# Substitutions in an antibody Fv against a Cro/Cl family transcriptional regulator

Target, the Cro/Cl family transcriptional regulator: MTEEQKPLEALSKAIKAAGSPTELARAVGVTPQNIFNWKRRGIPPEKVPAVVRACGGVVQGYELRPDLPELFPAPNKAA

Starting Fv: VH: QVQLVQSGAEVKKPGASVKVSCKASGYTFEEYFINWVRQAPGQGLEWMGDIDPENGNTQYDKKFQGRVTMTRDTSISTAYMELSRLRSDDTAVYYCARSPRGFYRKGGLDVWGQGTTVTVSS VL: DIQMTQSPSFLSASVGDRVTITCRASQGVANELAWYQQKPEKAPKRLIYAADSLASGVPSRFSGSGSGTEFTLTISSLQPEDFATYYCQQYLYTPWTFGQGTKLEIK

Backbone model:
């Protein structure tokens, strides 16, 4: 599984948990086309918390944007 | 050998439009986003927006929303930026520059075109 | 929009000097920060990306550091060809924004 596949799977899980791209878009305050474009652009960092809430926490910020650990640290990381 | 080559200088009157081209070579055109950045004489750099060449999706700085259109033609590996209703303060050098696609492997603007001077005068 | 503020705006230094340019972001930008060099009448050239990664073909006398809101570009031993204007740029949040520039003059 590539580094790009895991965040895309996390977004797909969030979409499924919200019901559809249209339902996720409504909950986050964006368009369904924005959701579609995120597959190529990544979720904007400022929208990540709203996606986590909209999907009921089935995925977390560190799963959606693992490239941004300063903003979305993974839990239980031992130093 | 990775290159972005832009169209030549333009002189326009206020109210006109300009369309600048940016031809890519030496890499797979769809793998990088194309950004447009301008620089007024003696001034700094201003990001205008970008386009995903794979699907044509754009995002623009709100300052240019409604006046700028970014397009591409993948068959000739060329991106375009059109700015309408030109004003004298649109006089600038306009650059295209590529950025990595996706949220991984970000690196800012790694390759720049040579710039296209657009002069808007009455 | 995230404002990027460079200091100093102008800098004069001698060949061989160590030069430091600072860039401050109005909000945290993690490590999503690049530095560019622009010589007169030429396009900018990327020097540093990801705050501290040296771009291909850039001399090792250039280095970057910082994260979050404060970043530094260092030239360890200034060369005559380093006369240029230097820009920082954040690429975390759109619109992507540049610092106002630092013009480096060499005596």
């Amino acid at each position: 599984m590539t580094e790009e596949q895991k965040p895309l799977e996390a977004l797909s899980k969030a979409i499924k948990a919200a019901g559809s791209p249209t339902e996720l878009a409504r909950a986050v305050g964006v368009t369904p086309q924005n959701i579609f474009n995120w597959k190529r652009r990544g979720i904007p960092p400022e929208k990540v918390p709203a996606v986590v809430r909209a999907c009921g926490g089935v995925v977390q910020g560190y799963e959606l944007r693992p490239d941004l650990p300063e903003l979305f640290p993974a839990p239980n990381k031992a130093a | 050998q990775v290159q972005l080559v832009q169209s030549g200088a333009e002189v326009k009157k206020p109210g006109a439009s300009v369309k600048v081209s940016c031809k890519a070579s030496g890499y797979t055109f769809e793998e990088y986003f194309i950004n447009w950045v301008r620089q007024a004489p003696g001034q700094g750099l201003e990001w205008m927006g970008d386009i995903d060449p794979e699907n044509g999706n754009t995002q623009y700085d709100k300052k240019f929303q409604g006046r700028v259109t970014m397009t591409r033609d993948t068959s000739i590996s060329t991106a375009y930026m059109e700015l309408s209703r030109l004003r004298s303060d649109d006089t600038a050098v306009y650059y295209c520059a590529r950025s990595p696609r996706g949220f991984y492997r970000k690196g800012g603007l790694d390759v720049w075109g040579q710039g296209t001077t657009v002069t808007v005068s009455s | 929009d995230i404002q990027m503020t460079q200091s100093p705006s102008f800098l004069s230094a001698s060949v061989g000097d160590r030069v430091t340019i600072t860039c401050r972001a109005s909000q945290g930008v993690a490590n999503e920060l690049a530095w560019y060099q622009q010589k007169p009448e030429k396009a900018p050239k990327r020097l540093i990306y990801a705050a501290d990664s040296l771009a291909s073909g850039v001399p090792s006398r250039f280095s970057g550091s910082g994260s979050g809101t404060e970043f530094t570009l260092t030239i360890s031993s200034l060369q005559p060809e380093d006369f240029a204007t230097y820009y920082c740029q954040q690429y975390l949040y759109t619109p992507w924004t540049f610092g106002q520039g630092t013009k480096l003059e060499i005596k």

Numbering runs sequentially along each chain. Antibody residues are marked VH or VL, and unmarked residues belong to the target. All structures and outcomes come from computing and comparing predicted complexes, not from measurement.

The site combines a basic helical patch, Arg40 and Arg41, with acidic residues such as Glu3, Glu4 and Asp67 and nonpolar surface at Pro7, Pro45 and Leu68. In the starting model, VH Asp52 pairs with Arg40 and VH Asp50 with Arg41, while VH Phe33 lies against both arginines. CDR-H3 reaches toward Pro7, Gly42 and Arg65, and VL covers Pro45 and Leu68. Each round is compared with the parent sequence, the best design up to that point.

## Round 1: VH F33L/Y104F and VL N31T

VH F33L/Y104F with VL N31T makes the modelled interaction much weaker. Leucine removes the aromatic face beside Arg40 and Arg41, and VH Tyr104, which rests on Glu3, loses its hydroxyl. VL Asn31 only grazes Glu70 in the parent sequence. The variant cannot be placed reliably, so its contacts are unknown.

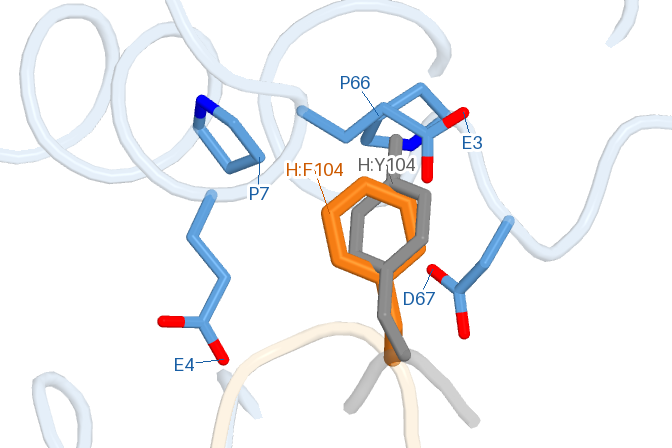
VH Y104F near Glu3 and Glu4, with the old side chain gray, the new one orange and target residues blue. In every panel, a dashed line is a polar contact in that particular model; the text goes by what most predictions agree on, which may be fewer bonds.

## Round 2: VH F33L/R101K/F103N

With VH F33L/R101K/F103N, the predicted interaction weakens sharply. Lysine keeps the positive charge near Arg40, but the rings of VH Phe33 and VH Phe103 are gone, the latter from Pro7, Gly42 and Arg65. Lost packing is a plausible cause, though no dependable complex emerges.

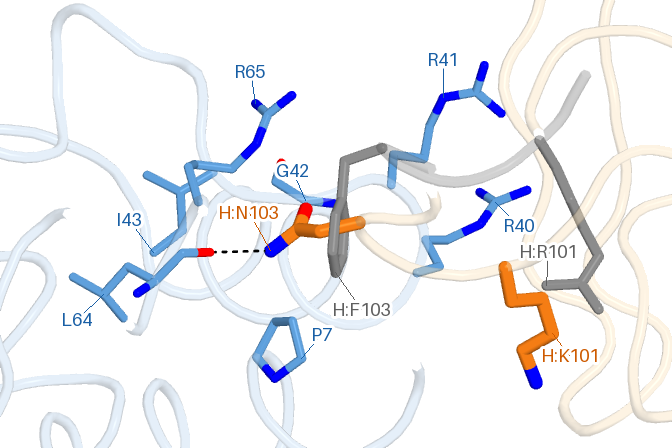
VH F103N and R101K with Pro7, Arg40, Gly42 and Arg65.

## Round 3: VH E54D/N57D

The CDR-H2 pair VH E54D/N57D weakens the modelled interaction. VH Asp54 adds a salt bridge to the existing contact with Arg40. VH Asp57 turns a hydrogen bond with Arg41 into a salt bridge and gains a hydrogen bond to Asn37. These apparently favorable contacts do not explain the result.

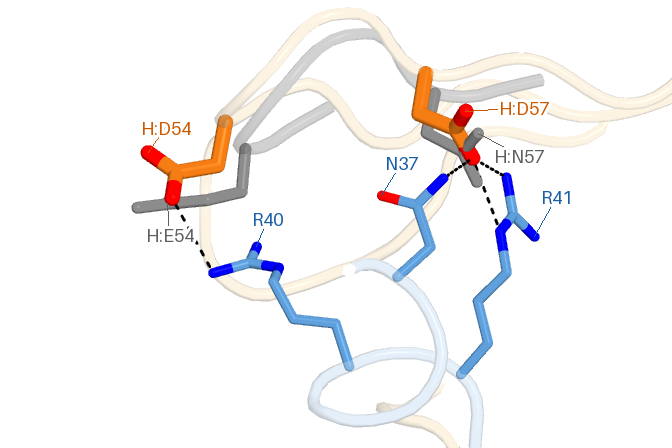
VH N57D and E54D beside Asn37, Arg40 and Arg41.

## Round 4: VH F33S/E54A/G102R

VH F33S/E54A/G102R gives a far weaker predicted interaction, with no trustworthy binding geometry. Serine and alanine shorten side chains that lie against Arg40. VH Gly102, whose backbone hydrogen-bonds to that of Arg40, becomes a bulky cation that may crowd and repel the basic patch.

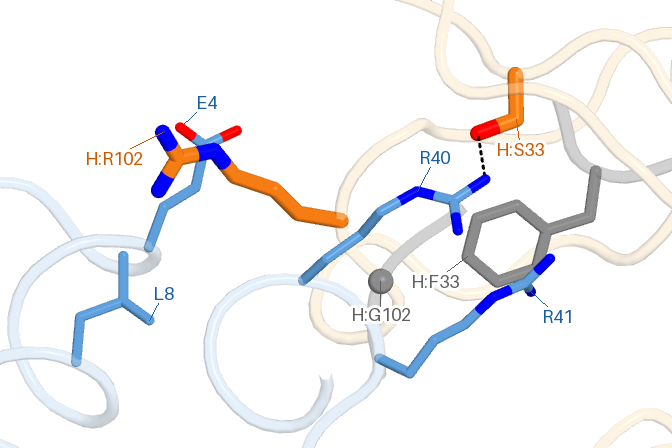
VH G102R and F33S near Arg40 and Arg41.

## Round 5: VH Q59N/F103V/Y104F

After VH Q59N/F103V/Y104F, the modelled interaction is much weaker. The substitutions trim side chains that touch Arg41, the Pro7 surface and Glu3, respectively. Placement of the variant is uncertain, and no single change can be blamed.

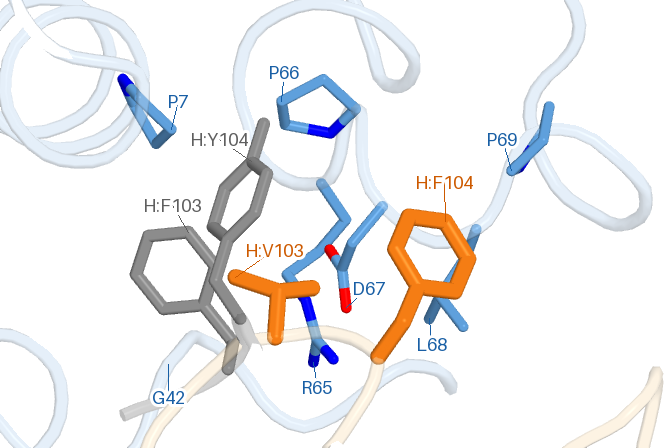
VH F103V and Y104F laid onto the parent pose, near Pro7, Gly42 and Arg65.

## Round 6: VH D50E/F103S

VH D50E/F103S greatly weakens the computed interaction. Glutamate keeps the charge that pairs with Arg41 but lengthens its reach, while serine offers little nonpolar surface to Pro7. Either could matter, but the new contacts cannot be read with confidence.

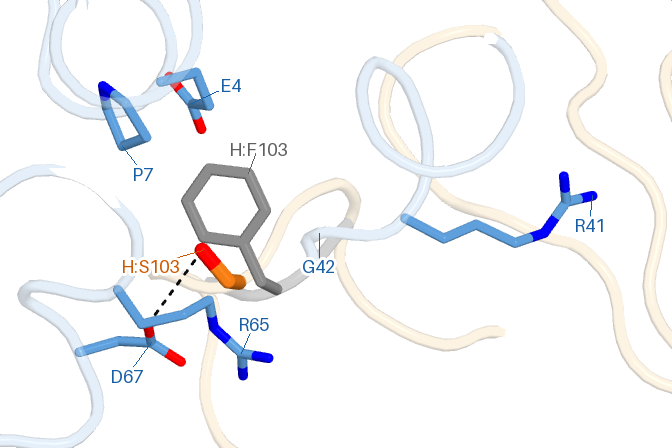
VH F103S with Pro7, Gly42 and Arg65.

## Round 7: VH D50P/N55Q/R101K

The predicted interaction falls steeply with VH D50P/N55Q/R101K, and the model finds no convincing fit. Proline cannot supply the salt bridge from VH Asp50 to Arg41 and may distort the backbone. The other changes are milder, since VH Asn55 only brushes Asn37 and lysine preserves the charge near Arg40.

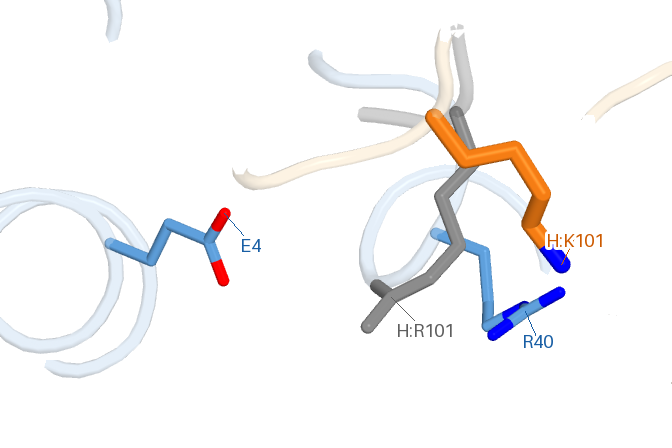
VH R101K laid onto the parent pose, with Glu4 and Arg40.

## Round 8: VH E30T/R101S/Y104S

VH E30T/R101S/Y104S makes the modelled interaction stronger. VH Thr30 keeps the backbone hydrogen bond to Arg40, and VH Ser104 trades packing against Glu3 for a faint contact with Glu4. VH Ser101 removes a positive charge beside Arg40, so relief of repulsion may contribute. This variant becomes the parent sequence.

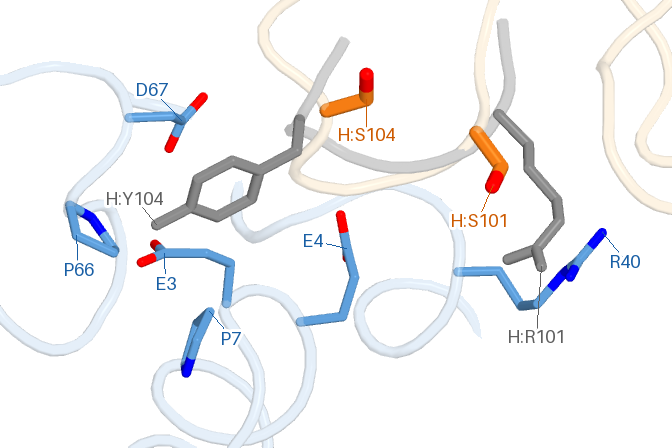
VH Y104S and R101S with Glu3, Glu4 and Arg40.

## Round 9: VH F33D/G102D

With VH F33D/G102D, the computed interaction becomes far weaker. Acids might seem suited to Arg40 and Arg41, but these replace the ring lying against both and the glycine bonded to the Arg40 backbone. Shape may outweigh charge here, although the resulting structure is unreliable.

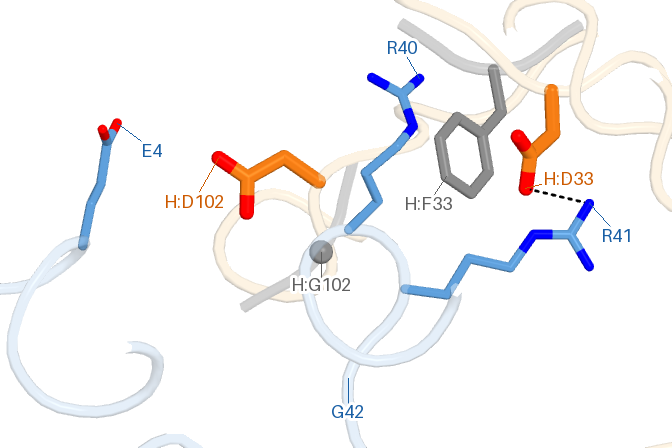
VH G102D and F33D beside Arg40, Arg41 and Gly42.

## Round 10: VH F33D/N57D/R105E

VH F33D/N57D/R105E weakens the predicted interaction severely. The ring against the arginines is again lost, the amide contacting Asn37 and Arg41 becomes an acid, and the charge reverses at VH Arg105, which skims Asp67. No credible arrangement is available to show the new contacts.

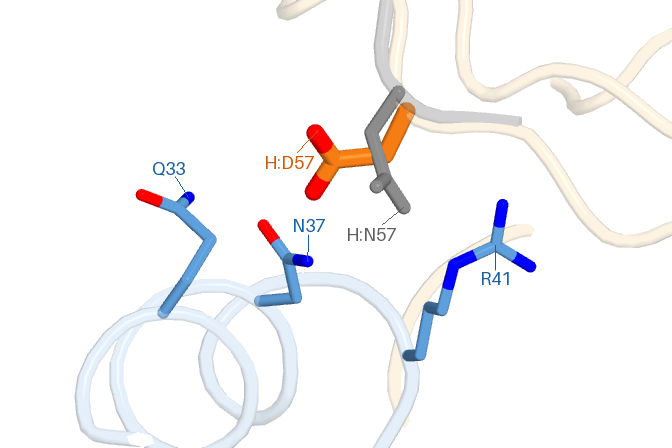
VH N57D laid onto the parent pose, near Gln33, Asn37 and Arg41.

## Round 11: VH N57D/S101L

The modelled interaction strengthens with VH N57D/S101L. As in round 3, VH Asp57 gains a salt bridge to Arg41 and a hydrogen bond to Asn37. VH Leu101 rests against Arg40, which serine hardly reaches. Elsewhere, VH Asp52 settles against Arg40, and hydrogen bonds link VH Gly102 to Arg65 and VH Arg105 to the Pro66 backbone.

Both substitutions are carried forward. Because VH N57D also appears in less favorable variants, its value probably depends on the accompanying changes.

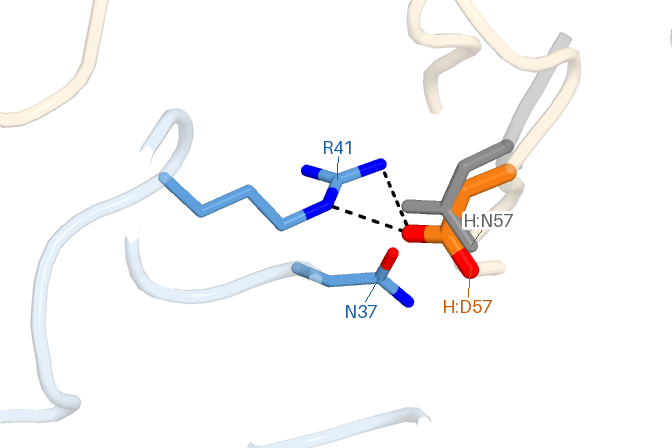
VH N57D with Asn37 and Arg41.

## Round 12: VH D52E/Q59D/L101D

VH D52E/Q59D/L101D leaves the predicted interaction much weaker and its geometry unresolved. The acid paired with Arg40 grows longer, and new acids replace side chains lying against Arg41 and Arg40. Carboxylates crowded into an already acidic surface may repel one another.

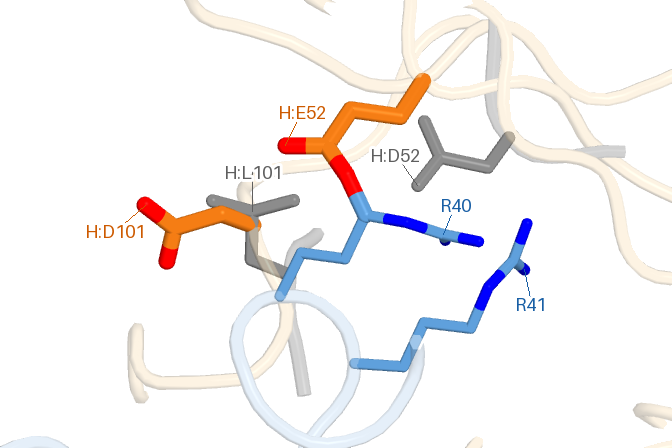
VH D52E and L101D beside Arg40 and Arg41.

## Round 13: VH L101S/F103V and VL E32R

Combining VH L101S/F103V with VL E32R yields a stronger modelled interaction. VL Arg32 replaces an acid near Asp67 and forms a salt bridge with that residue, though it loses the Leu68 contact and approaches the like-charged Arg65. VH Val103 stays against Pro7 and Gly42, exchanging packing with Leu8 and Arg65 for backbone hydrogen bonds to Glu4 and Arg65. VH Ser101 largely releases Arg40.

Neighboring contacts shift too. VH Ser104 engages Glu4 and Asp67, VH Gly102 loses its bond to Arg65, and VH Arg105 leaves Pro66 and Asp67 for Arg41. Charge matching and a reseated CDR-H3 may both contribute, and round 5 cautions against crediting valine alone. All three substitutions enter the parent sequence.

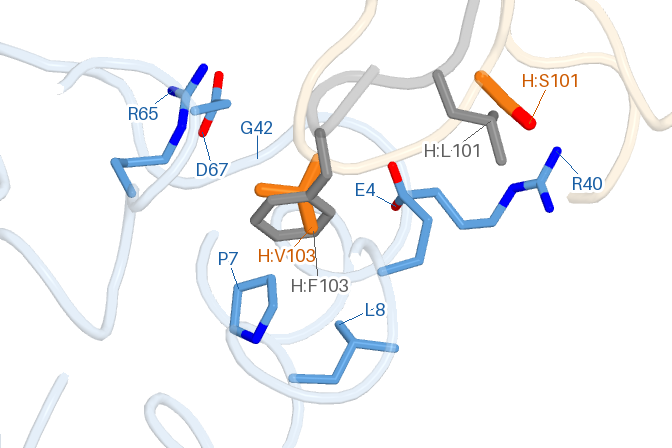
VH F103V and L101S with Glu4, Pro7, Arg40, Gly42 and Arg65.

## Round 14: VH D50Q/S101Q/K106N

VH D50Q/S101Q/K106N makes the computed interaction far weaker. VH Gln50 offers Arg41 a hydrogen bond in place of a salt bridge, and the ion pair between VH Lys106 and Glu3 disappears. VH Val103 also loses its backbone bonds. A new hydrogen bond from VH Gln101 to Arg40 apparently cannot compensate.

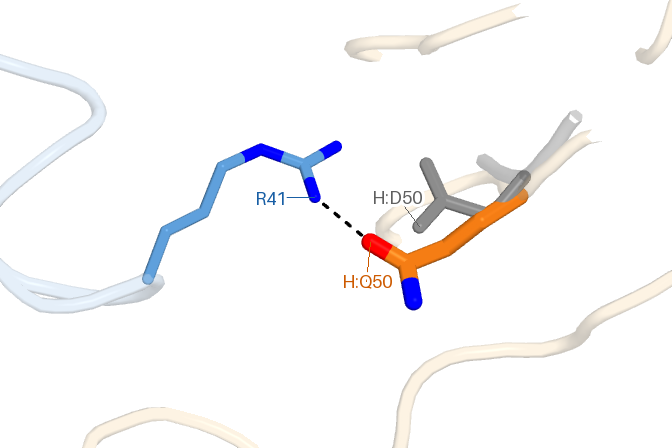
VH D50Q beside Arg41.

## Round 15: VH D57R/G102W/V103Q

A much weaker modelled interaction follows VH D57R/G102W/V103Q. VH Arg57 forfeits the salt bridge to Arg41. VH Trp102 spreads widely over the site but lacks the backbone bond to Arg40, and VH Gln103 contacts Glu4 while leaving Pro7 and Gly42. The added bulk probably displaces the loop.

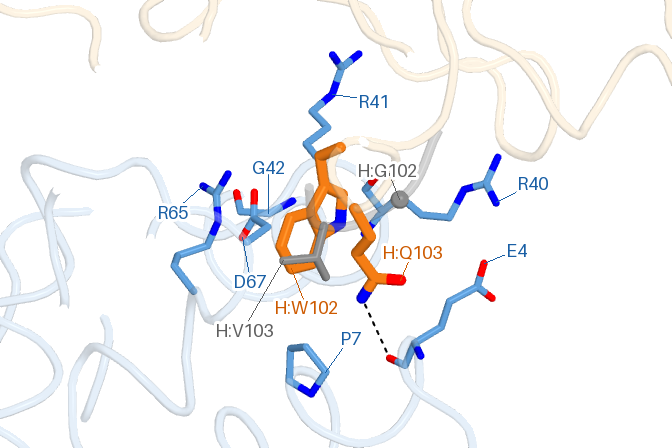
VH G102W and V103Q near Glu4, Pro7 and Arg40, with the old binder laid onto the new pose.

## Round 16: VH S101G/V103A/R105Y

With VH S101G/V103A/R105Y, the predicted interaction weakens greatly. VH Ala103 keeps the backbone bond to Arg65 but loses Glu4, Pro7 and Gly42, suggesting that alanine is too small. VH Tyr105 has no stable partner, whereas arginine lies against Arg41. VH Gly101, like serine, scarcely meets Arg40, and VH Ser104 loses its backbone bond to Glu4.

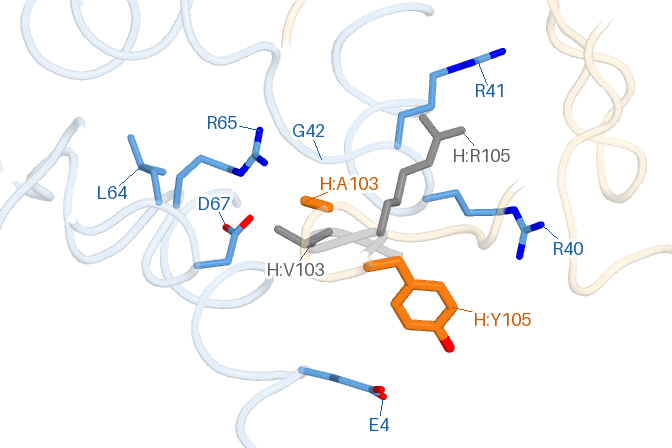
VH V103A and R105Y with Glu4, Arg41, Gly42 and Arg65.

## Round 17: VH T30A/G102D and VL L92V

VH T30A/G102D with VL L92V sharply weakens the modelled interaction. VH Ala30 retains its backbone bond to Arg40, but VH Asp102 does not, and the adjacent VH Val103 loses its bonds to Glu4 and Arg65. VL Val92 reaches Pro45 but no longer Leu68. Both a disturbed loop and reduced nonpolar contact could be responsible.

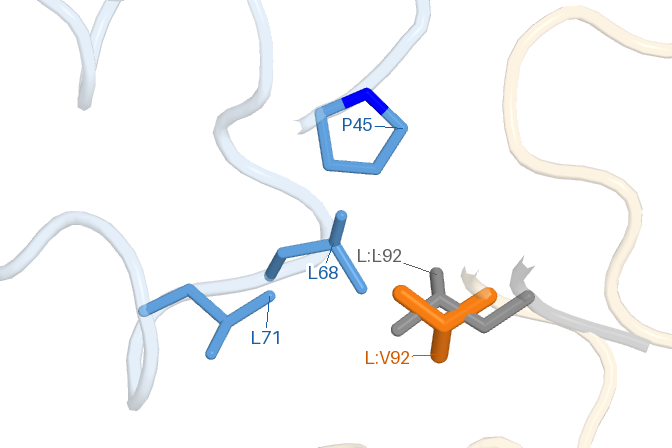
VL L92V with Pro45, Leu68 and Leu71.

## Round 18: VH S101Y/S104F and VL A30V

VH S101Y/S104F with VL A30V gives a weaker predicted interaction. Each larger side chain adds packing: VH Tyr101 with Arg40, VH Phe104 with Glu3, Glu4 and Pro66, and VL Val30 with Leu68, Glu70 and Leu71. However, the serine side-chain bond to Glu4 is lost, and VH Val103 gives up Pro7, Gly42 and its backbone bond to Arg65. The extra surface may come at the expense of loop fit.

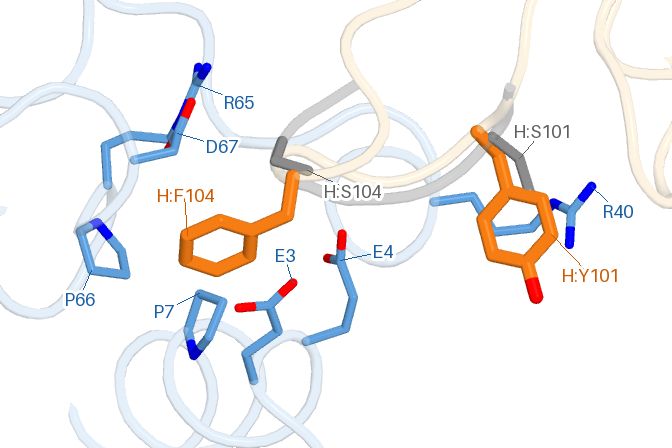
VH S104F and S101Y with Glu3, Glu4, Arg40, Pro66 and Asp67.

## The resulting design

The round 13 variant ranks best, with a modelled interaction far stronger than that of the starting Fv. It carries VH E30T/N57D/R101S/F103V/Y104S and VL E32R.

Final Fv: VH: QVQLVQSGAEVKKPGASVKVSCKASGYTFTEYFINWVRQAPGQGLEWMGDIDPENGDTQYDKKFQGRVTMTRDTSISTAYMELSRLRSDDTAVYYCARSPSGVSRKGGLDVWGQGTTVTVSS VL: DIQMTQSPSFLSASVGDRVTITCRASQGVANRLAWYQQKPEKAPKRLIYAADSLASGVPSRFSGSGSGTEFTLTISSLQPEDFATYYCQQYLYTPWTFGQGTKLEIK

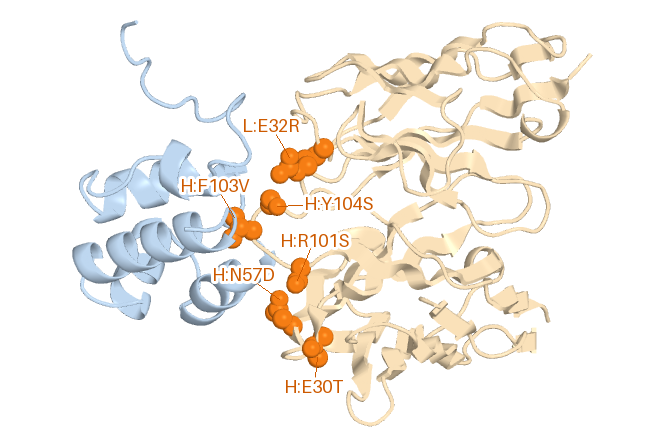
The whole final complex, with the target pale blue, the binder pale orange and side chains that differ from the start as orange spheres.

## What this target wants from a binder

Every round changes several residues, so preferences at single positions are inferences. The predictions favor an acidic and aromatic cradle for Arg40 and Arg41. VH Asp50, VH Asp52 and VH Asp57 supply salt bridges, while VH Phe33, VH Glu54 and VH Gln59 supply packing. Positive charge is best placed opposite the target's acids, as with VL Arg32 at Asp67 and VH Lys106 at Glu3.

In CDR-H3, the models favor an uncharged serine or leucine at VH position 101, followed by VH Gly102 for close backbone approach to Arg40. A nonpolar residue such as VH Val103 covers Pro7 and Gly42, and the small, polar VH Ser104 bonds to Glu4. VL Leu92 covers Pro45 and Leu68, joined at Pro45 by VL Tyr93.

The predictions disfavor variants that replace VH Phe33, VH Asp50 or VH Gly102, crowd further acids around the arginines, or add bulk that costs CDR-H3 its backbone hydrogen bonds.